Designing a nanobody against a bacterial DUF3237 protein

A tryptophan sits on a strand of our target, a bacterial DUF3237 domain-containing protein, offering its broad ring to a binder. Every structure and outcome we discuss is a computed prediction, untested by experiment.

Here is the target: MRDGIYRLRFQSPLGWGTGVLHIQGGRVWGGDGGFYYTGTQGHEGNRVTLEVRTYRHSQGRGLQTIFGQDEVHVRLIGTPDGDRIMCEGTADEVPGAQFIVELTWLTD

And here is the starting nanobody, numbered sequentially along its chain: QVQLVESGGGLVQPGGRLRLSCAASGFTISDYVMQWYRQSPGTERELVAAIFPDDGDTDYGDSVKGRFTISRDNAKTTVYLEMNSLKPEDTATYYCSAAIDGFLYWGRGTQVTVSS

A model of the two together, with the target as the first chain:
Amino acid sequence: MRDGIYRLRFQSPLGWGTGVLHIQGGRVWGGDGGFYYTGTQGHEGNRVTLEVRTYRHSQGRGLQTIFGQDEVHVRLIGTPDGDRIMCEGTADEVPGAQFIVELTWLTD
Amino acid sequence: QVQLVESGGGLVQPGGRLRLSCAASGFTISDYVMQWYRQSPGTERELVAAIFPDDGDTDYGDSVKGRFTISRDNAKTTVYLEMNSLKPEDTATYYCSAAIDGFLYWGRGTQVTVSS
Repeated sequence: MRDGIYRLRFQSPLGWGTGVLHIQGGRVWGGDGGFYYTGTQGHEGNRVTLEVRTYRHSQGRGLQTIFGQDEVHVRLIGTPDGDRIMCEGTADEVPGAQFIVELTWLTD
Repeated sequence: QVQLVESGGGLVQPGGRLRLSCAASGFTISDYVMQWYRQSPGTERELVAAIFPDDGDTDYGDSVKGRFTISRDNAKTTVYLEMNSLKPEDTATYYCSAAIDGFLYWGRGTQVTVSS
């Protein structure tokens, strides 16, 4: 997986959201206006893997979050196609839920 | 304050058409994901359509692909759902939603009923 800054689009069972990831040397950082992300990036054969935790950093009084919880551990796998990687996966805290993630490389 | 107000629902016969509107205020609609959901009694809310902020890409639920079109008019601060070839299974309350900074904002919904 190419190191750099990625545009993030993600779908939980509650809908689509957006964010930014920075991937460097097998490590992942990122966030959006309500959550920050940390994790690791690896490989499974010719596919890429991401293992990411999300953490709330902002208050949304009485509002539903796109992740459904304040802290979520997401495990993703995807196949690169040029500058785009379509990933799918699950979250430990939401059994049976499917997460879809689109990553688009923006810059190094 | 974020506010979302849906309109345009009603009773329509199978094969008919409707256009829903979502009047938005308190934020710039082109900066965020705008979405339509629907819910029938006794079911979970279902994502119908989404429009993305950057290039205006769209995504649709499988059951509505090719029949429904989401769009936005930034000057009018309004999101639309064009619904064609309506079926009885499209009967639901339709909700407009904005995904702002990881939080979901919802309108009150507008009813669509498809029956003969």

That tryptophan is W16, and the binder surrounds it with V33 and Q35 from CDR1 and A50, F52 and D59 from CDR2. CDR2 aspartates pair with target R7 and R9, while CDR3 lies along the target loop from S58 to I66. This design is our first reference, the best so far, against which a candidate is judged. All mutations are in the binder.

We begin with F52L + D55Y + F103S. F52 touches target R9 and W16, D55 pairs with R9, and F103 nestles into the target loop. The prediction is probably a worse binder. No reliable pose emerges, plausibly because two aromatic contacts and a charge disappear together.

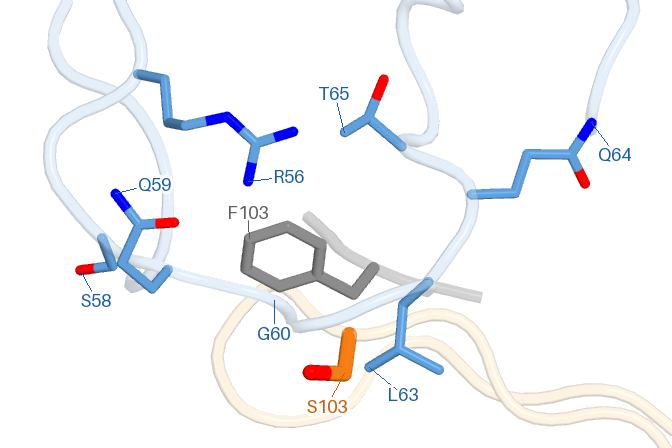
F103S overlaid on the earlier pose near target R56, L63 and T65, with the old side chain gray, the new orange and the target blue. Throughout, dashed lines are the polar contacts of just the one model drawn; a bond that most other predictions lack is treated as absent in the text.

Next comes Y32N + G102S + Y105H. Y32 in CDR1 has no lasting contact, G102 bonds backbone to backbone with target I66, and Y105 touches target L63. The predicted direction for binding is upward, making this the reference. N32 stays unengaged and H105 keeps L63. S102 retains the backbone bond, hydrogen-bonds to target D32 and meets F35, I66 and F67, although binder D101 loses its bond to target G34. The small hydroxyl is a plausible contributor, but is not tested alone.

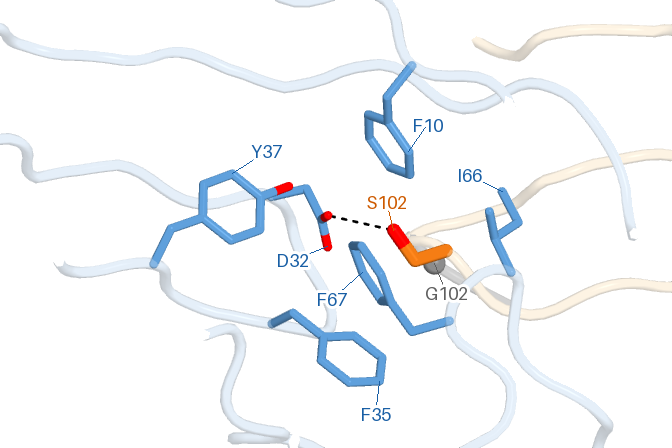
G102S among target D32, F35, I66 and F67.

Now take P53I + D101N + L104G. P53 touches target T18, D101 touches G33, and L104 lies against L14 and I66 while bonding to the Q64 backbone. By the model's reckoning, this binds more weakly than the reference. The pose shifts: N101 bonds to target T18 and D32, but I53 and G104 largely disengage, and binder S102 loses its hydrogen bonds. The new bonds apparently cannot repay those losses.

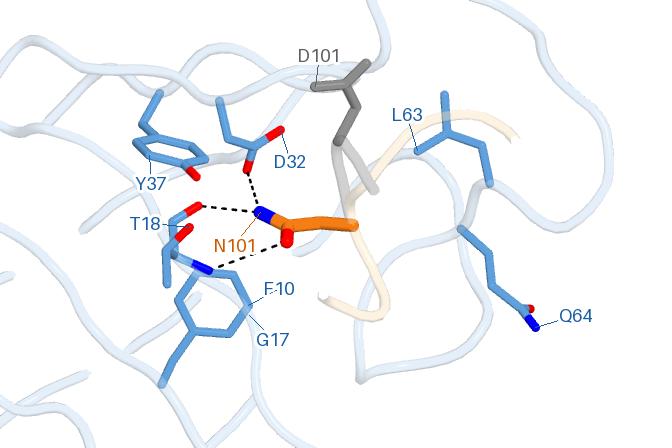
D101N with target F10, G17, T18 and D32.

In D54N + F103K + L104R, we change an aspartate paired with target R7 and R9, and both hydrophobic residues on the target loop. In the model, this appears to impair binding severely. No dependable pose remains; positive charges probably suit that largely nonpolar patch poorly.

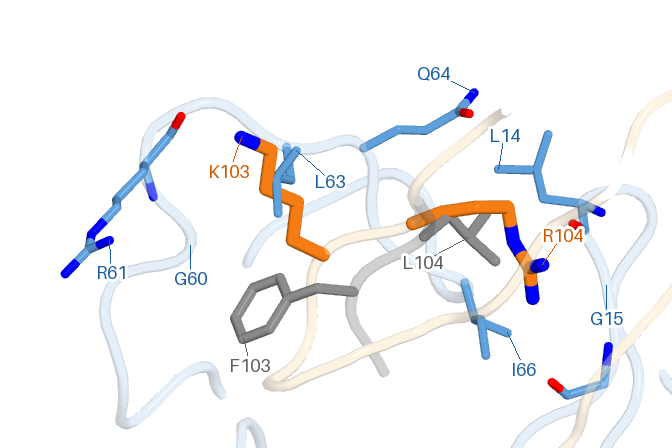
F103K and L104R overlaid on the earlier pose near target L14, L63 and I66.

Consider V33P + F52Y + D54H. V33 rests on target W16 and G17, F52 on R9 and W16, and D54 pairs with the arginines. The computed call is strongly unfavorable. The binder cannot be placed with confidence, perhaps because proline distorts the backbone beside W16 while an acid is lost.

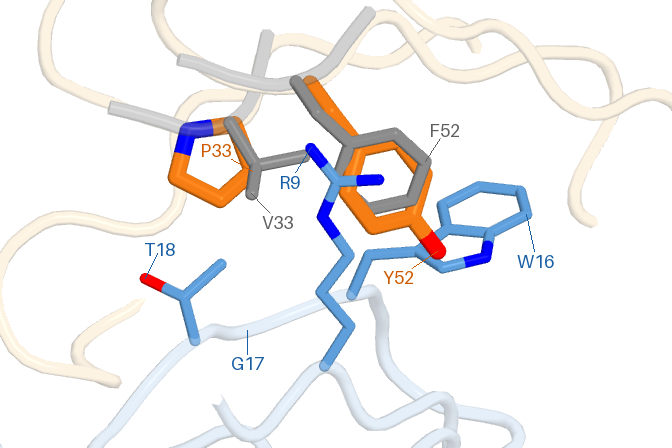
F52Y and V33P with target R9, W16 and G17.

Q35E + D54S + L104P alters that same aspartate and two residues bonded to the target backbone, Q35 at W16 and L104 at Q64. This is probably a much worse binder, the model says, with no settled pose. Glutamate's side chain and proline's backbone each lack a hydrogen-bond donor, which may explain it.

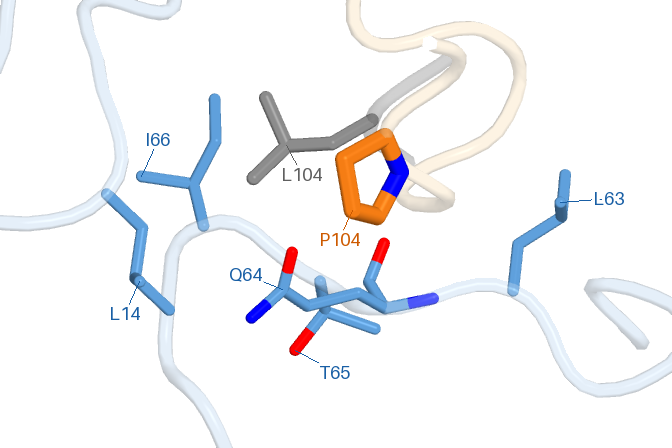
L104P overlaid on the earlier pose near target L14, Q64 and I66.

We turn to D59Y + F103L + L104V. D59 hydrogen-bonds to target W16, while F103 and L104 cover the target loop. Predicted binding moves upward, and we adopt this reference. Y59 lies against W16 and bonds to target Q11, and the binder's framework gains contacts with target P13 and Q11. L103 and V104 touch less but preserve the Q64 backbone bond. Perhaps the gains around the strand outweigh the thinner packing.

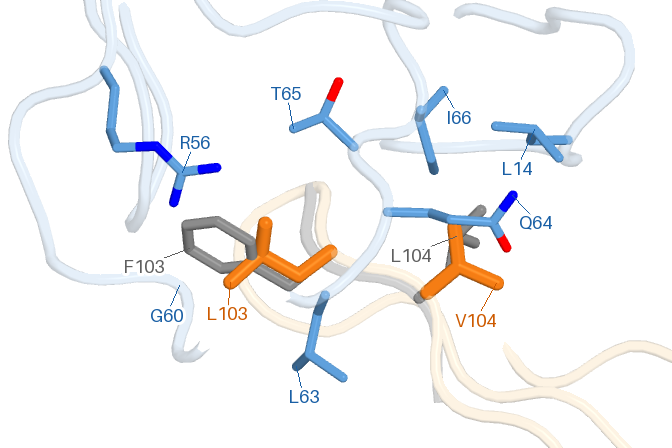
F103L and L104V beside target L63, Q64, T65 and I66.

Then there is D55R + Y59M + V104F. D55 pairs with target R7 and R9, Y59 meets Q11 and W16, and V104 meets Q64 and I66. The model reckons this far weaker than the reference and finds no convincing pose. Arginine facing arginines probably repels, and phenylalanine may crowd the loop.

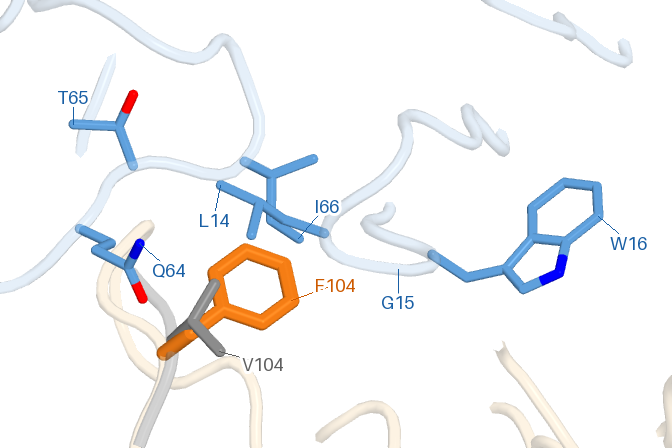
V104F overlaid on the earlier pose near target L14, Q64 and I66.

A99Y + S102W + L103E stays within CDR3. A99 touches target I66, S102 bonds to D32, and L103 contacts F35, L63 and T65. These mutations appear to damage predicted binding badly. With no trustworthy pose, we can only suspect crowding by the rings and a poorly accommodated charge.

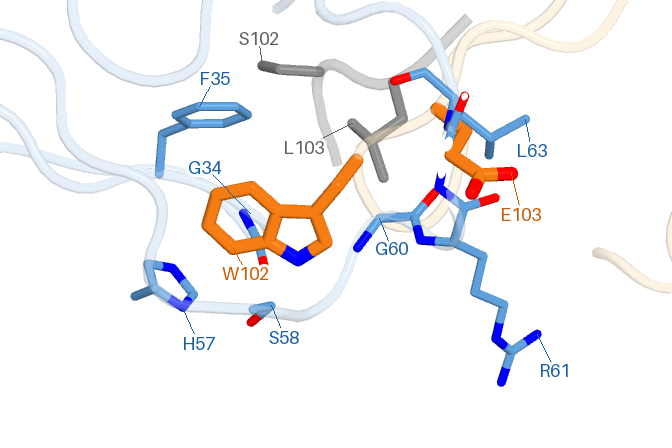
S102W and L103E overlaid on the earlier pose near target G34, F35 and L63.

With D54Q + D55F + A99G, we replace two partners of target R7 and R9, plus the methyl group against target I66. The model's call is heavily unfavorable, and the placement is uncertain. Losing both acids is a reasonable explanation, though glycine could also loosen CDR3.

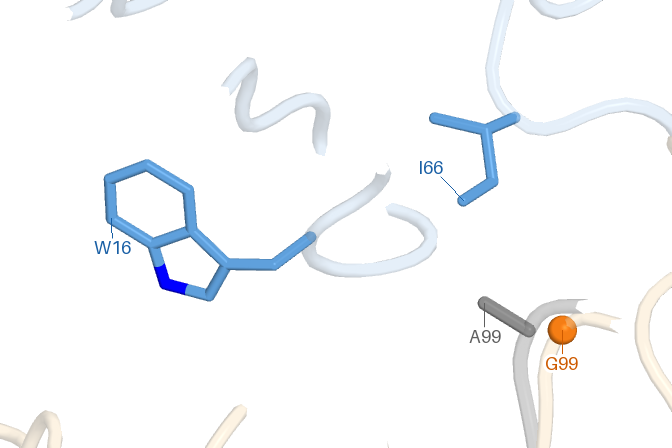
A99G overlaid on the earlier pose near target W16 and I66.

What about F52Y + P53G + S102W? F52 contacts target R9 and W16, P53 contacts T18, and S102 sits by D32 and F35. The prediction is probably a far worse binder, without a credible pose. Tryptophan may not fit where serine does, though the CDR2 mutations could also contribute.

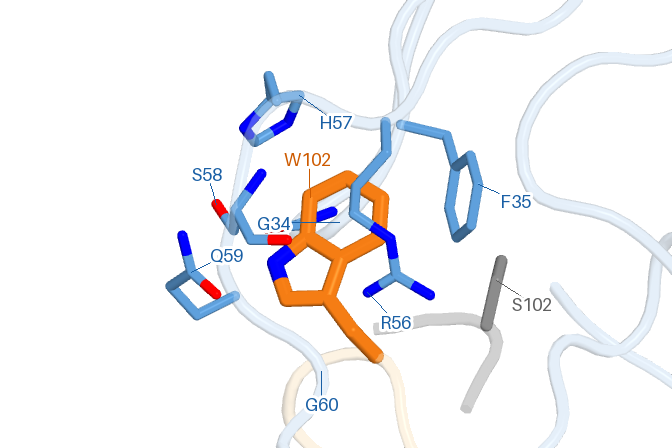
S102W overlaid on the earlier pose near target G33, G34 and F35.

Now A99N + L103F + V104L. A99 touches target I66, while L103 and V104, both returning to their starting residues, lie along the target loop. The computed direction is upward, and this becomes the reference. N99 bonds to the backbone of target W16, F103 reaches R56 and S58 through G60, and L104 regains L14. Binder D101 recovers its bond to target G34, while some framework contacts lapse. Fuller packing and the added bonds may both help.

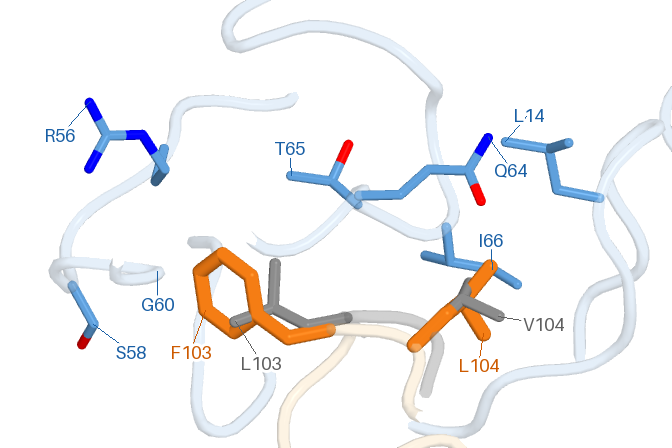
L103F and V104L with target L14, R56, S58 and I66.

In Y59F + S102Y + F103L, the outgoing Y59 and S102 bond to target Q11 and D32 respectively, and F103 spans the target loop. By the model's estimate, binding is much weaker, and no pose is secure. Leucine at 103 was accommodated earlier, so suspicion falls on bulk at 102 or the missing hydroxyl at 59.

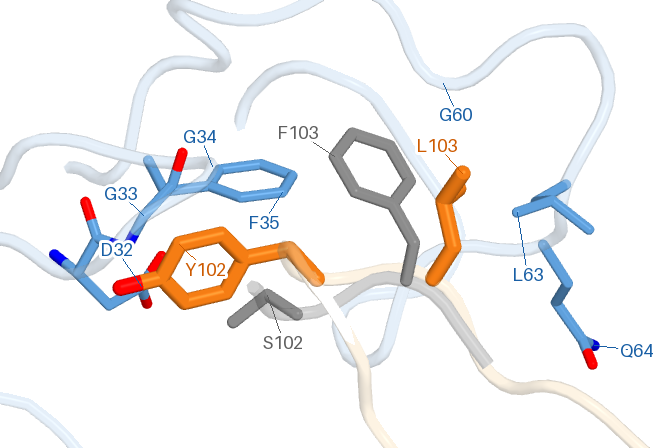
S102Y and F103L overlaid on the earlier pose near target D32, F35 and L63.

V33R + F52N + D55S changes two residues against target W16 and one paired with target R9. It appears to weaken modelled binding greatly, leaving the pose unresolved. Polar replacements probably make a poor cover for the tryptophan, and a salt-bridge partner goes too.

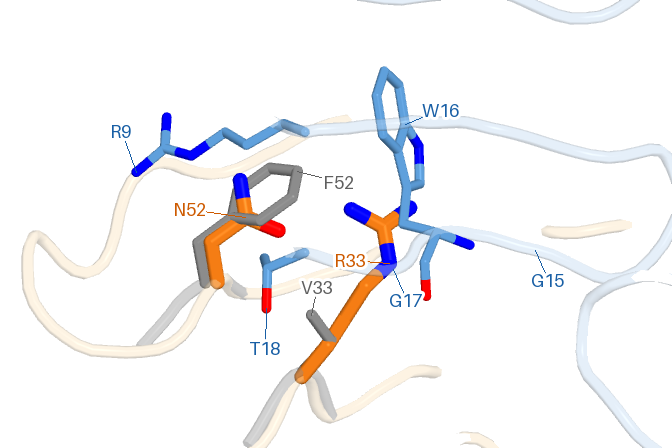
V33R and F52N overlaid on the earlier pose near target R9 and W16.

Take Q35M + Y59D + N99H. Q35 and N99 bond to the backbone of target W16, and Y59 rests on its ring. The predicted verdict is strongly unfavorable, with no clear placement. Earlier references carried aspartate at 59, so losing the two amides seems the likelier cause.

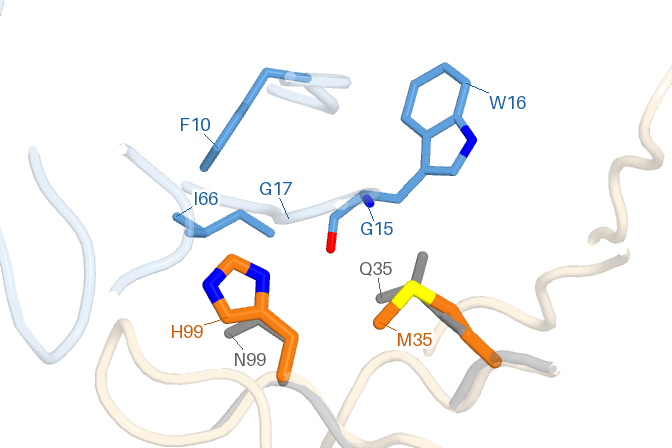
N99H and Q35M overlaid on the earlier pose near target G15, W16 and G17.

In Q35L + F52I + F103Y, the original Q35 and F52 flank target W16, and F103 occupies the target loop. This is predicted to be, in all likelihood, a much worse binder. It docks differently: I52 still touches W16, but L35 meets target I100, and Y103 meets target G96 and A97. Losing the glutamine's hydrogen bond may help dislodge it.

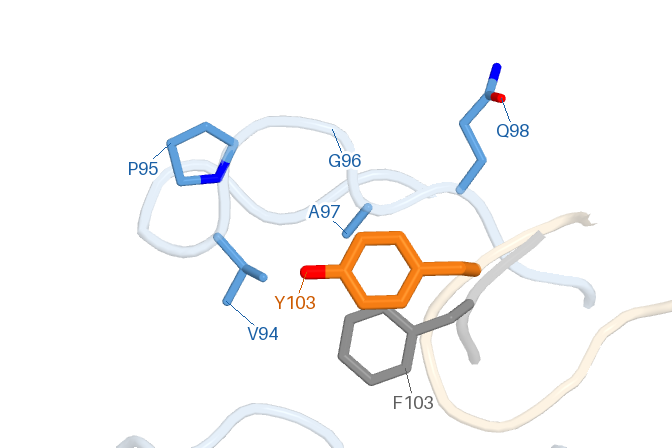
F103Y near target G96 and A97, with the old binder laid onto the new pose.

Consider D55T + N99G + L104F. D55 pairs with target R9, N99 bonds to W16, and L104 fits against L14 and I66. Predicted binding heads sharply downward. No firm pose offers an explanation, though lost polar contacts and an oversized ring are plausible causes.

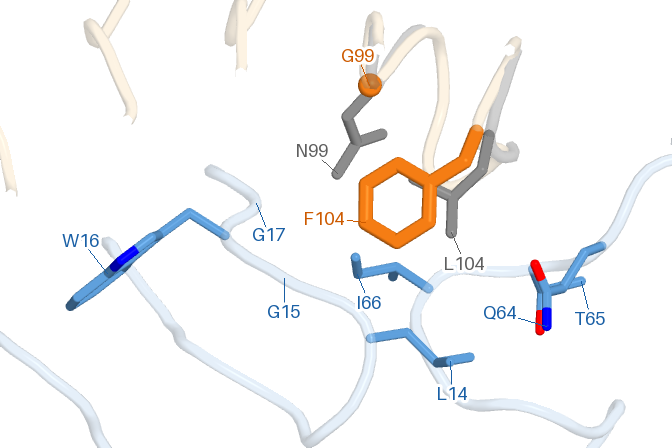
L104F and N99G overlaid on the earlier pose near target L14, W16 and I66.

The best design therefore carries Y32N + D59Y + A99N + G102S + Y105H. It has a confidently modelled interface and is predicted to bind far better than the start.

Here is its sequence: QVQLVESGGGLVQPGGRLRLSCAASGFTISDNVMQWYRQSPGTERELVAAIFPDDGDTYYGDSVKGRFTISRDNAKTTVYLEMNSLKPEDTATYYCSANIDSFLHWGRGTQVTVSS

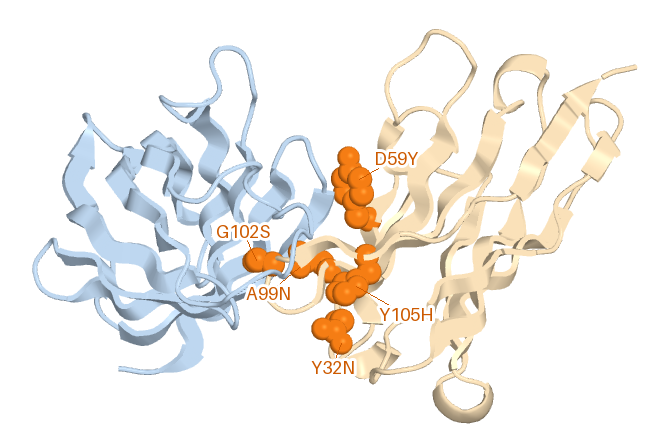
The final complex, with the target pale blue, the binder pale orange and side chains that differ from the start as orange spheres.

So what does this target want? Mutations came in groups, so individual preferences remain inferences. Around target W16, the predictions favor nonpolar cover from binder V33, A50 and F52, a tyrosine at 59 that also reaches target Q11, and amides at 35 and 99 to bond with the target backbone. They favor an acidic CDR2, with D55 and D57 facing target R9.

In CDR3, they favor a small serine at 102 beside target D32, followed by hydrophobic residues, with F103 and L104 in the best combination, and backbone bonds to target I66 and Q64. They argue against stripping the CDR2 acids, placing large rings at 99, 102 or 104, charging 103 or 104, or putting glycine or proline at 104.